An arginine stood on a loop of the target, a bacterial transglycosylase SLT domain-containing protein, offering both a positive charge and a long side chain to lean against. The site around it mixed lysines and another arginine with polar loop residues and a patch of aromatic rings and proline. Facing it was a 67-residue minibinder with two helices at the interface.

Target sequence: MVKFDKYLSKYSKRYFGPDFDWRYFKAQAIAESRLKATARSRVGAVGLMQIMPETFKEITKKNPYIKGNRNQPRWNIAAGIYYNRTIWNLWKADRPFQDRLNFMFGSYNAGKGNILKAQRIAKKRGFNQNYWNAIEISLPNVTGRRSRETIDYVKKINEIKGVLR

Starting binder sequence: SNKKLKKIIKKLKKLASEFDDFMFDAFKAAKKGGKGDEKLEERFDELIEDIYMALDELEDELEEADD

Here is the predicted structure of the unmutated complex.
Amino acid sequence: MVKFDKYLSKYSKRYFGPDFDWRYFKAQAIAESRLKATARSRVGAVGLMQIMPETFKEITKKNPYIKGNRNQPRWNIAAGIYYNRTIWNLWKADRPFQDRLNFMFGSYNAGKGNILKAQRIAKKRGFNQNYWNAIEISLPNVTGRRSRETIDYVKKINEIKGVLR
Amino acid sequence: SNKKLKKIIKKLKKLASEFDDFMFDAFKAAKKGGKGDEKLEERFDELIEDIYMALDELEDELEEADD
């Protein structure tokens, strides 16, 4: 399905630059919603990037270029990719590109605060806290059983990205 | 720039969102009552996606025309 590719590409270029592979965000949208603009979660996440109402409100307050409603594919995608950029900027310590992606996607799912806590635990245990495998080991101590959802989410995105053309 | 057309598009986008929300609740209620229709829900999903994309594309074209 290529219906939403132009907006995934457009906003990836805008917020991550022309050299970033926008298909990571396509893989994320597939993992979030199966590319269904009408997708709704039990807790009120909506659309291709599964944006919570309070998250969309926060985004539009900080970035007046993003407007419209979170039901709309253009603005749902723009918001999701912008939010990923704010998360990406948090994880500026030196780490492999793949690990920085995994930190970003994990933070998108679990919240950046929970990943920060997992990172602190990993460091105290003597793991290299800049690698995603250290977060996988430590996140259960922060979010319990819900850590499985986050770990599987990141794994699913990478699996989908690996088969996109 | 056509400010009147932009206002009309904004109203159509709001109405599309309200339609989406209404139909979501209607499908949910139908399933709860044992009267769910997965084919109708799929057709609605396709319809609303087409409406959203058409409105988004027109809005995007109007923004480019302002350059």

All structures and outcomes described here were predicted by computer, and none has been tested in an experiment.

At the start, the binder's first helix met target residues Arg40, Asn71 and Gln72. Its second helix, rich in acidic side chains, ran past the target's Thr38, Lys3, Tyr7 and Arg74. Each step mutated the running best, which was replaced only when the new variant came out ahead.

Step 1 combined p.Lys13Gln and p.Asp20Gln on the binder's first helix. Lys13 had rested against target Gln72, while Asp20 had formed a salt bridge with target Arg40. The pair came out ahead in the prediction and was carried forward. Gln13 still lay against Gln72, and Gln20 exchanged the salt bridge for packing on target Asn71. Elsewhere, binder Asp56 gained a hydrogen bond to Gln72, and binder Met53 lost touch with target Lys3. The bridge may have been dispensable because binder Asp21 also paired with Arg40, but neither mutation could be credited alone.

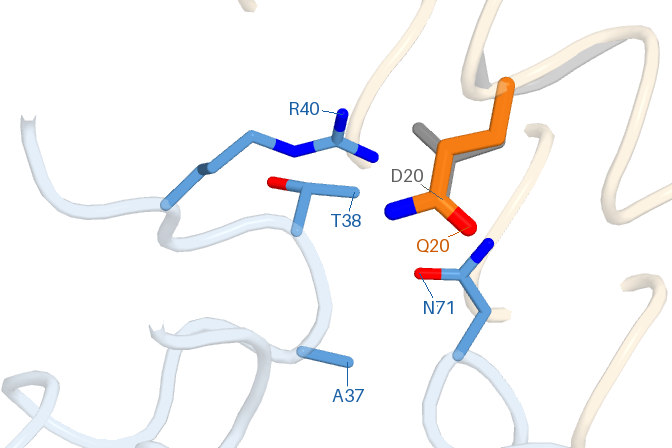
The p.Asp20Gln mutation, with the old side chain in gray, the new one in orange, and target residues Ala37, Thr38, Arg40 and Asn71 in blue. These views use one predicted model apiece and draw its polar contacts as dashes; the text counts only contacts that most of the models share.

Step 2 put a tyrosine on each helix, through p.Asp21Tyr and p.Glu63Tyr. Asp21 had paired with target Arg40 and hydrogen-bonded to target Asn71, and Glu63 had paired with target Arg74. The result was a far poorer predicted binder, with no reliable placement on the target. Removing acidic partners from both arginines was a plausible cause, though the share of each mutation was unknown.

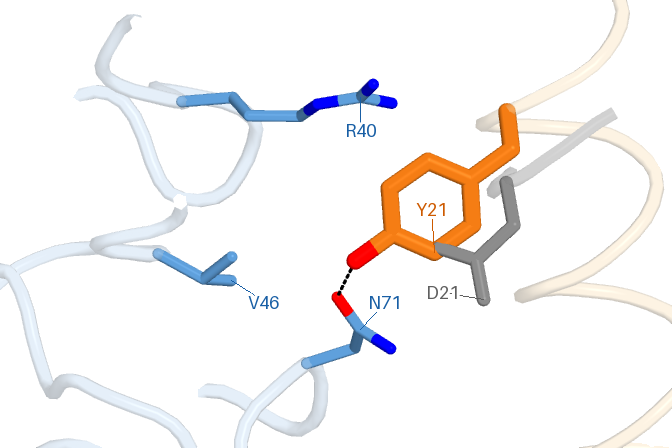
The p.Asp21Tyr mutation beside target Arg40, Val46 and Asn71.

In step 3, p.Ile48Ser changed a second-helix residue that had only grazed target Thr38. It was predicted to destabilize the complex severely, and the binder's position became uncertain. So small a contact did not explain the loss. The isoleucine may have supported packing between the binder's own helices, a job poorly suited to a small, polar serine.

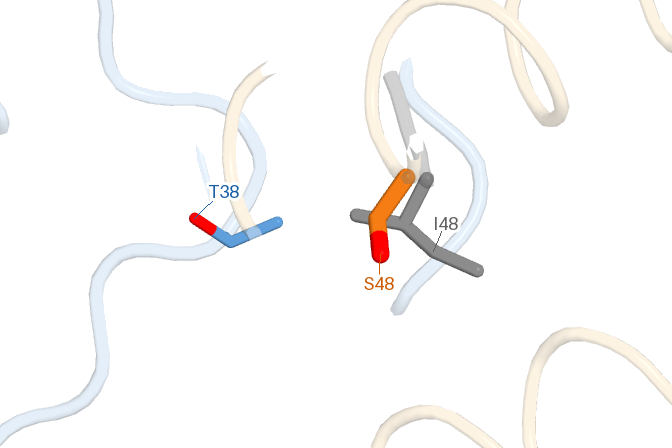
The p.Ile48Ser mutation next to target Thr38.

Step 4 tried p.Gln20Arg, where the glutamine had lain against target Asn71. This variant fell far behind in the prediction, and no convincing binding arrangement emerged. A long, positive side chain close to target Arg40 could have brought both repulsion and crowding.

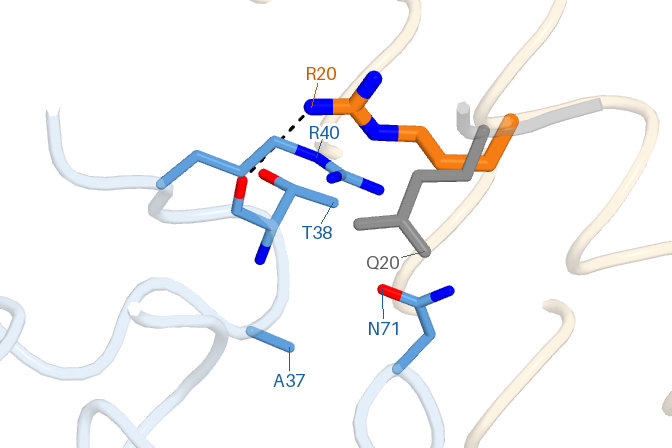
The p.Gln20Arg mutation among target Ala37, Thr38, Arg40 and Asn71.

Step 5, p.Asp50Ala, trimmed a second-helix acid that had made a salt bridge with target Lys3. The modelled interface deteriorated. Alanine found no lasting partner, although binder Asp45 now touched target Lys36 and binder Met53 returned to Lys3. That extra packing apparently did not repay the lost charge pairing.

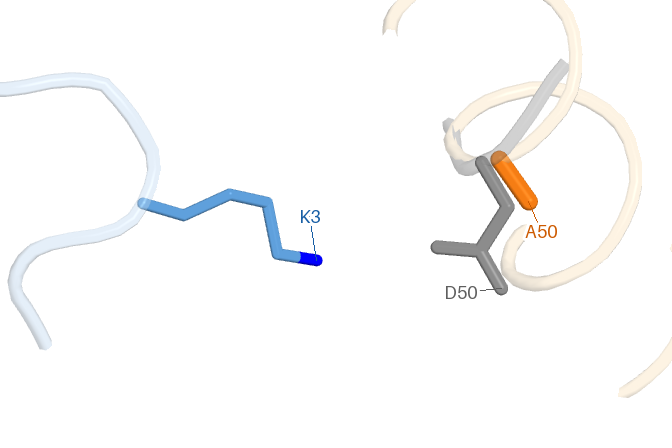
The p.Asp50Ala mutation with target Lys3.

Step 6 joined p.Asp21Tyr with p.Glu49Trp. Asp21 had engaged target Arg40 and Asn71. Glu49, on the second helix, had paired with target Lys3 and nestled against target Ala37, hydrogen-bonding to its backbone. Together the mutations were expected to reduce affinity sharply, and the binder could not be positioned with confidence. Bulky rings probably made poor substitutes for these carboxylates, though the two effects could not be separated.

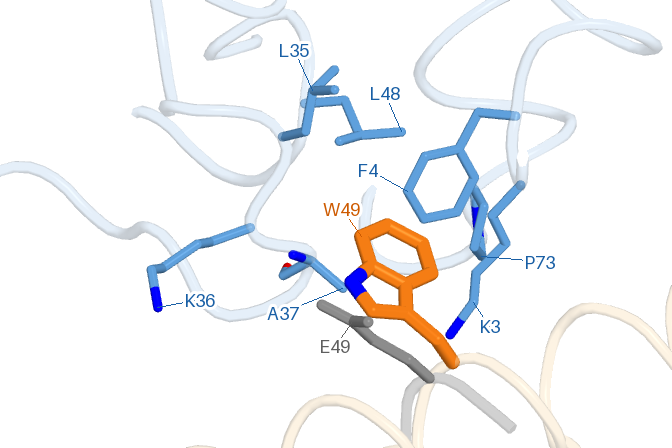
The p.Glu49Trp mutation amid target residues including Lys3, Phe4, Ala37 and Pro73.

Step 7 made p.Asp45Ser on the second helix, where the aspartate had touched target Thr38 and hydrogen-bonded to it. The modelled interface improved greatly, and this variant became the running best. Serine preserved both interactions. Meanwhile binder Glu42 gained a salt bridge with target Lys36 and binder Met53 settled against target Lys3, while a backbone hydrogen bond between binder Glu57 and target Tyr7 disappeared. A compact hydroxyl may have satisfied Thr38 without the cost of stripping water from a charge, letting the helix seat more comfortably.

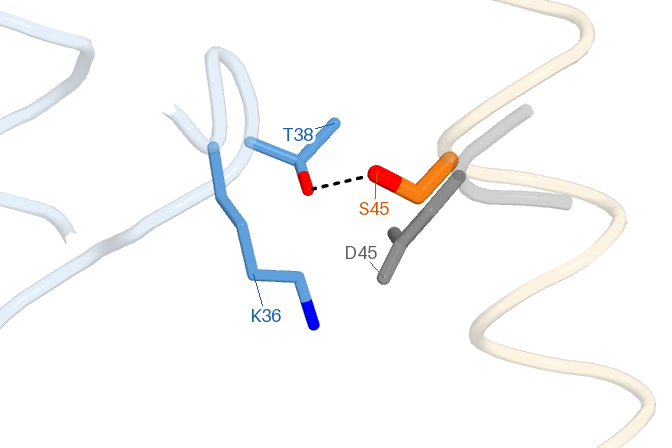
The p.Asp45Ser mutation near target Lys36 and Thr38.

In step 8, p.Glu49Tyr replaced the glutamate that had bridged to target Lys3, bonded to the backbone of target Ala37, and fitted against that alanine and target Phe4. Predicted binding became much poorer, leaving no dependable model of the complex. Here the loss belonged to position 49 alone, suggesting that its niche suited a slender acid able to serve a lysine and a backbone amide at once.

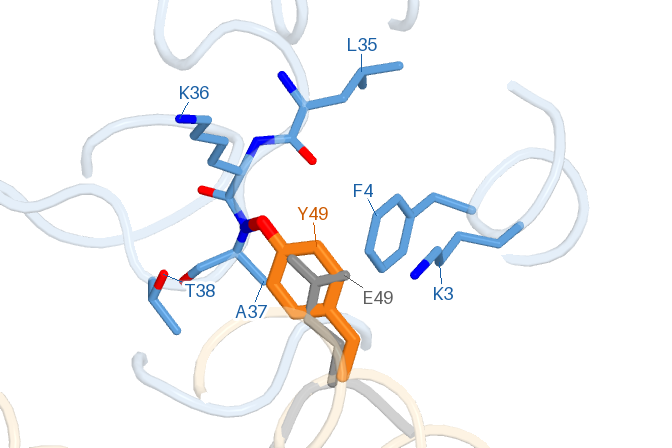
The p.Glu49Tyr mutation facing target Lys3, Phe4 and the loop from Leu35 to Thr38.

Step 9 introduced p.Asp21Pro, at the first-helix partner of target Arg40 and Asn71. The mutation was predicted to destabilize the complex heavily, and the binder had no well-defined place on the target. Proline can disrupt a helix, but the tyrosine variants had also fared badly, so loss of the aspartate's salt bridge and hydrogen bond was a possible common cause.

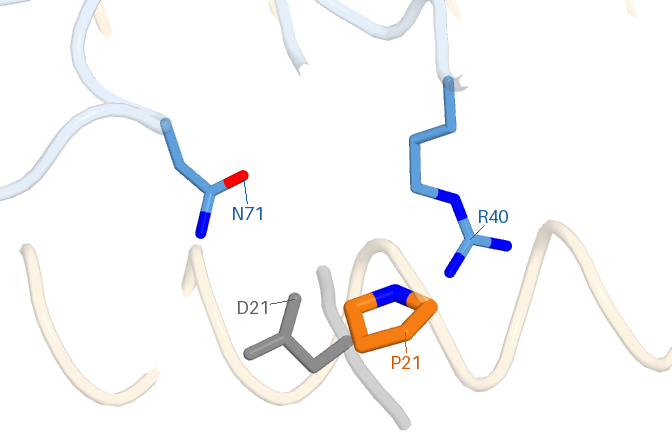
The p.Asp21Pro mutation alongside target Arg40 and Asn71.

Step 10 was p.Gln20Ile, at a glutamine that by then touched both Thr38 and Asn71 of the target. It came out far behind in the prediction. Isoleucine merely brushed target Arg40, and hydrogen bonds vanished between binder Ser17 and target Asn69 and between binder Asp21 and Asn71, despite added contacts along the second helix. Taken with the arginine result, this suggested that a neutral, polar side chain helped organize the local bonding network.

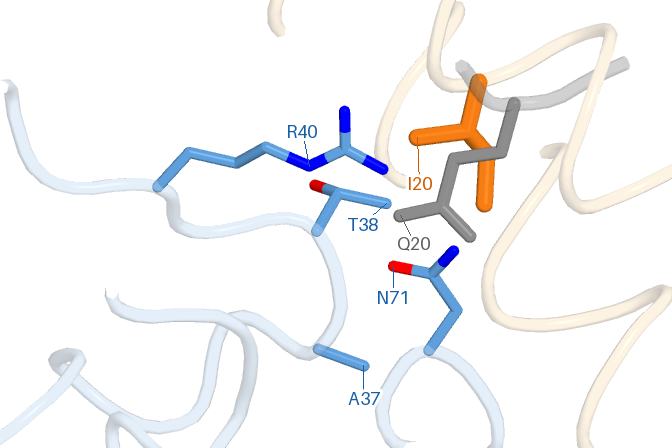
The p.Gln20Ile mutation with target Ala37, Thr38, Arg40 and Asn71.

Step 11 lengthened a first-helix side chain with p.Ser17Gln. The serine had hydrogen-bonded to target Asn69 and Asn71. The change was expected to reduce affinity. Glutamine kept the bond to Asn69 but only leaned on Asn71, which also lost its packing with binder Gln20 and its hydrogen bond with binder Asp21. Although the second helix gained contacts with target Arg74 and Trp75, the larger residue seemed to crowd a spot that serine had fitted neatly.

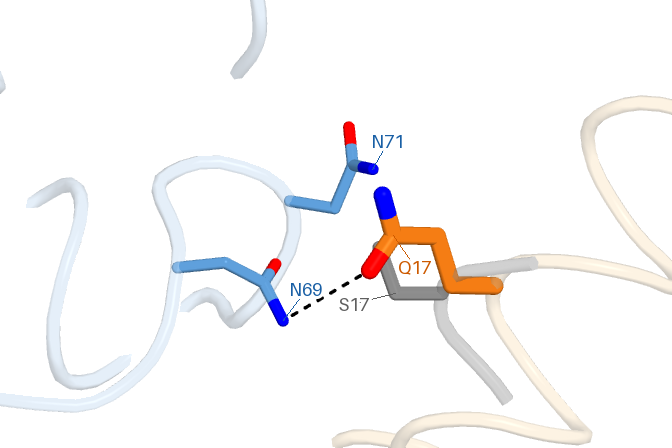
The p.Ser17Gln mutation beside target Asn69 and Asn71.

Step 12, p.Gln13Asn, shortened the amide side chain that had rested on target Gln72. This gave a better predicted binder and a new running best. Asparagine retained the packing and added a hydrogen bond to Gln72, while binder Asp56 picked up a salt bridge with target Arg74. Being one carbon shorter probably placed the amide at a more suitable bonding distance.

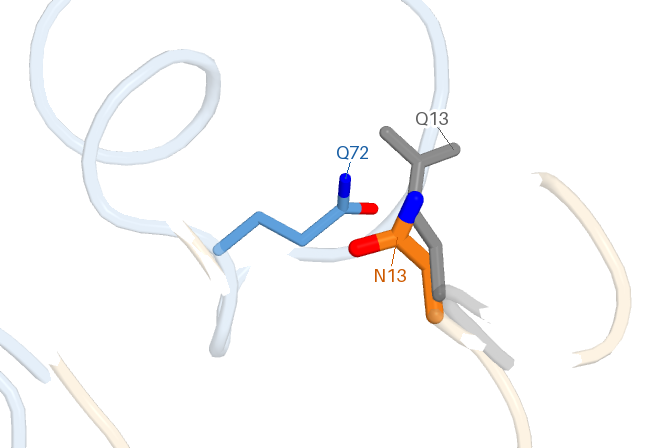
The p.Gln13Asn mutation next to target Gln72.

In step 13, p.Asp60Leu replaced an acid late in the second helix that had paired with target Arg74. The modelled interface deteriorated markedly. Leucine scarcely reached the arginine, and binder Ser17 lost its hydrogen bond to target Asn69. This basic part of the site appeared to need an opposite charge, which a hydrocarbon side chain could not supply.

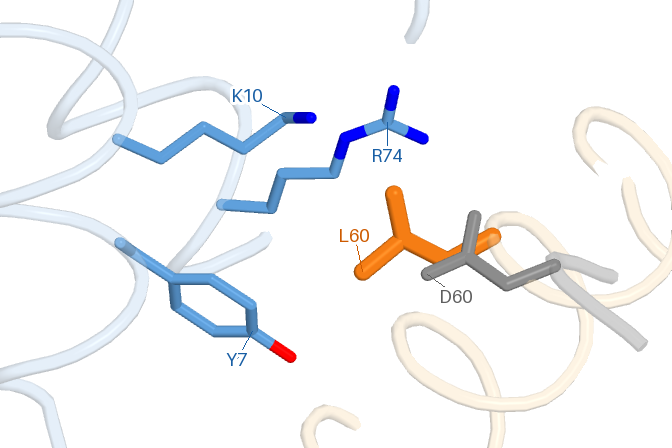
The p.Asp60Leu mutation near target Tyr7, Lys10 and Arg74.

Step 14 tested p.Tyr52Gln in the middle of the second helix, where the ring had lain across target Asn71, Gln72 and Pro73. Expected affinity dropped steeply. Glutamine still touched Pro73 and bonded to the backbone of Asn71, but surrounding contacts rearranged, with binder Asn13 losing its hydrogen bond to Gln72 and binder Ser17 its bond to target Asn69. The broad ring had likely provided a seat for this stretch of the target that a new hydrogen bond could not replace.

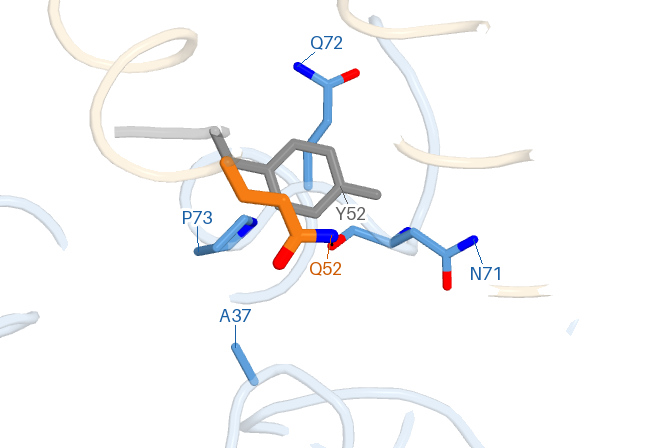
The p.Tyr52Gln mutation against target Ala37, Asn71, Gln72 and Pro73.

Step 15 brought p.Glu49Met and p.Met53Tyr together. Glu49 had engaged target Lys3, Phe4 and Ala37, and Met53 had covered target Lys3, Phe4 and Tyr7. The combination landed far behind the running best in the prediction. Met49 touched target Ala37 and Pro73 without the glutamate's polar bonds, while Tyr53 lay on target Lys3, Lys6 and Tyr7. Neither reached Phe4, and binder Glu42 lost its bridge to target Lys36. The result fitted a need for glutamate at position 49, although the tyrosine may have contributed.

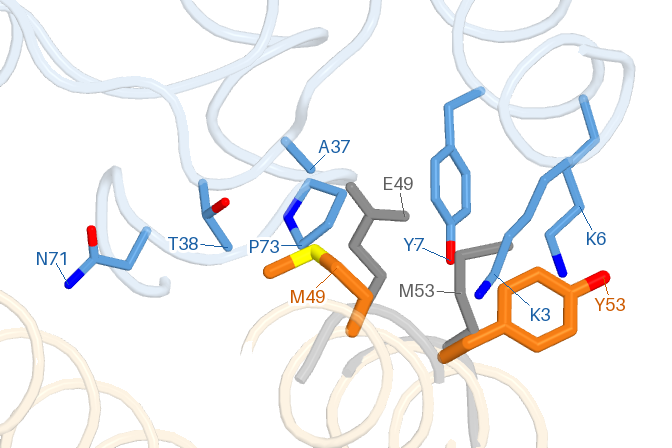
The p.Glu49Met and p.Met53Tyr mutations with target residues including Lys3, Lys6, Tyr7, Ala37 and Pro73.

Step 16, p.Phe24Trp, enlarged a first-helix ring that had leaned on target Arg40. Predicted binding was essentially unchanged, so the running best kept its phenylalanine. Tryptophan lay against the same arginine, and its extra surface apparently found nothing further to hold.

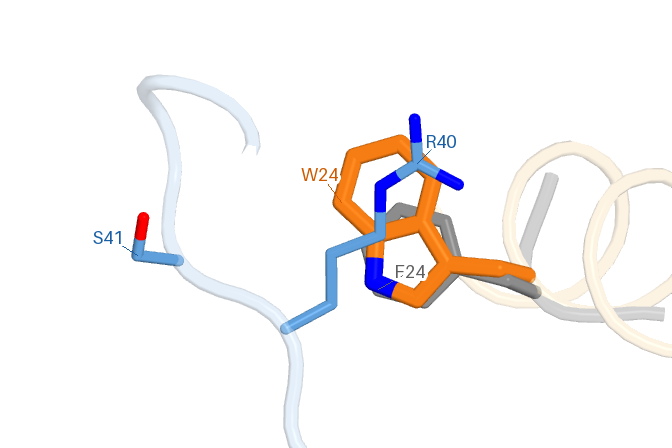
The p.Phe24Trp mutation beside target Arg40 and Ser41.

Step 17 exchanged that same ring on target Arg40 for a branched side chain, with p.Phe24Ile. The variant came out about level in the prediction and was not retained. Isoleucine touched target Thr38 as well as Arg40, whose salt bridge passed from binder Asp21 to binder Asp25. Nonpolar contact seemed sufficient here, with or without an aromatic ring.

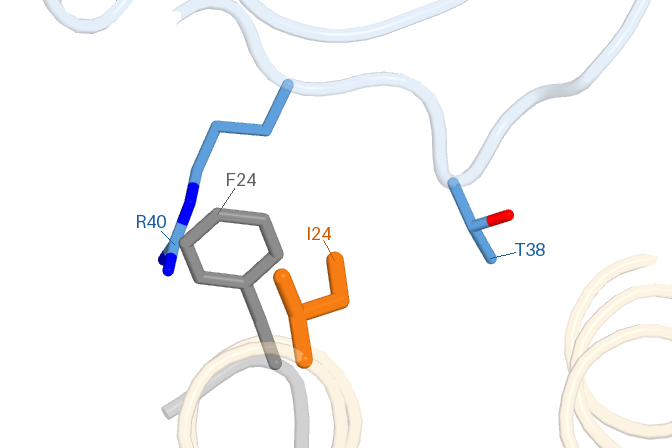
The p.Phe24Ile mutation near target Thr38 and Arg40.

Step 18 paired p.Phe24Asp with p.Glu57Asp. Phe24 had rested on target Arg40, whereas Glu57, on the second helix, had no persistent target contact. The pair was predicted to destabilize the complex. Asp24 touched Arg40 and formed a salt bridge with it, and Asp57 paired with target Lys6, but binder Lys28 now sat close to the like-charged Arg40. That repulsion or the loss of nonpolar surface may have outweighed the new bridges, though neither mutation was tested alone.

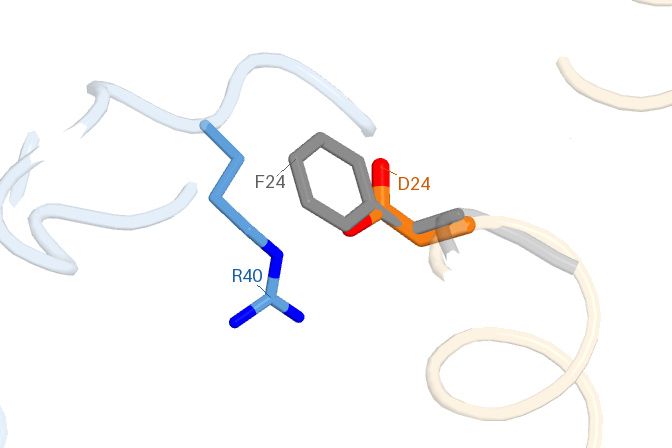
The p.Phe24Asp mutation with target Arg40.

The best design overall was the one from step 12. It carried p.Lys13Asn, p.Asp20Gln and p.Asp45Ser relative to the start, and was a far better predicted binder, with a confidently modelled interface.

Final binder sequence: SNKKLKKIIKKLNKLASEFQDFMFDAFKAAKKGGKGDEKLEERFSELIEDIYMALDELEDELEEADD

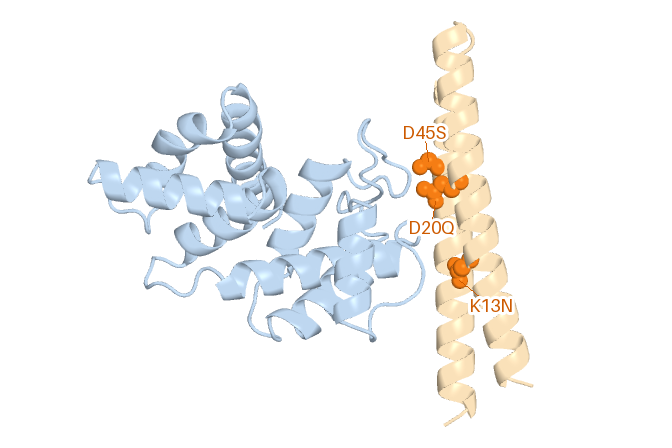
The whole final complex, with the target in pale blue, the binder in pale orange and the side chains that differ from the start as orange spheres.

Against this target, the predictions favored acids placed opposite the site's positive charges. Binder Asp21 met target Arg40, binder Glu42 met target Lys36, binder Glu49 and Asp50 met target Lys3, and binder Asp56 and Asp60 met target Arg74. The target's uncharged polar residues were best served by neutral partners of matching length: asparagine at binder position 13 for Gln72, serine at 17 for Asn69 and Asn71, glutamine at 20 for Thr38 and Asn71, and especially serine at 45 for Thr38. Packing came from the binder's Tyr52 ring across target Asn71 to Pro73, from its Met53 on target Phe4 and Tyr7, and from a nonpolar residue at position 24, where phenylalanine, tryptophan and isoleucine did about equally well.

The predictions argued against exchanging the acids at binder positions 21, 49, 50 or 60 for nonpolar or aromatic residues, lengthening Ser17, putting a positive or greasy side chain at 20, or giving up the ring at 52. They also favored keeping Ile48 despite its minimal contact with the target, and gave no support to adding salt bridges at the expense of existing packing.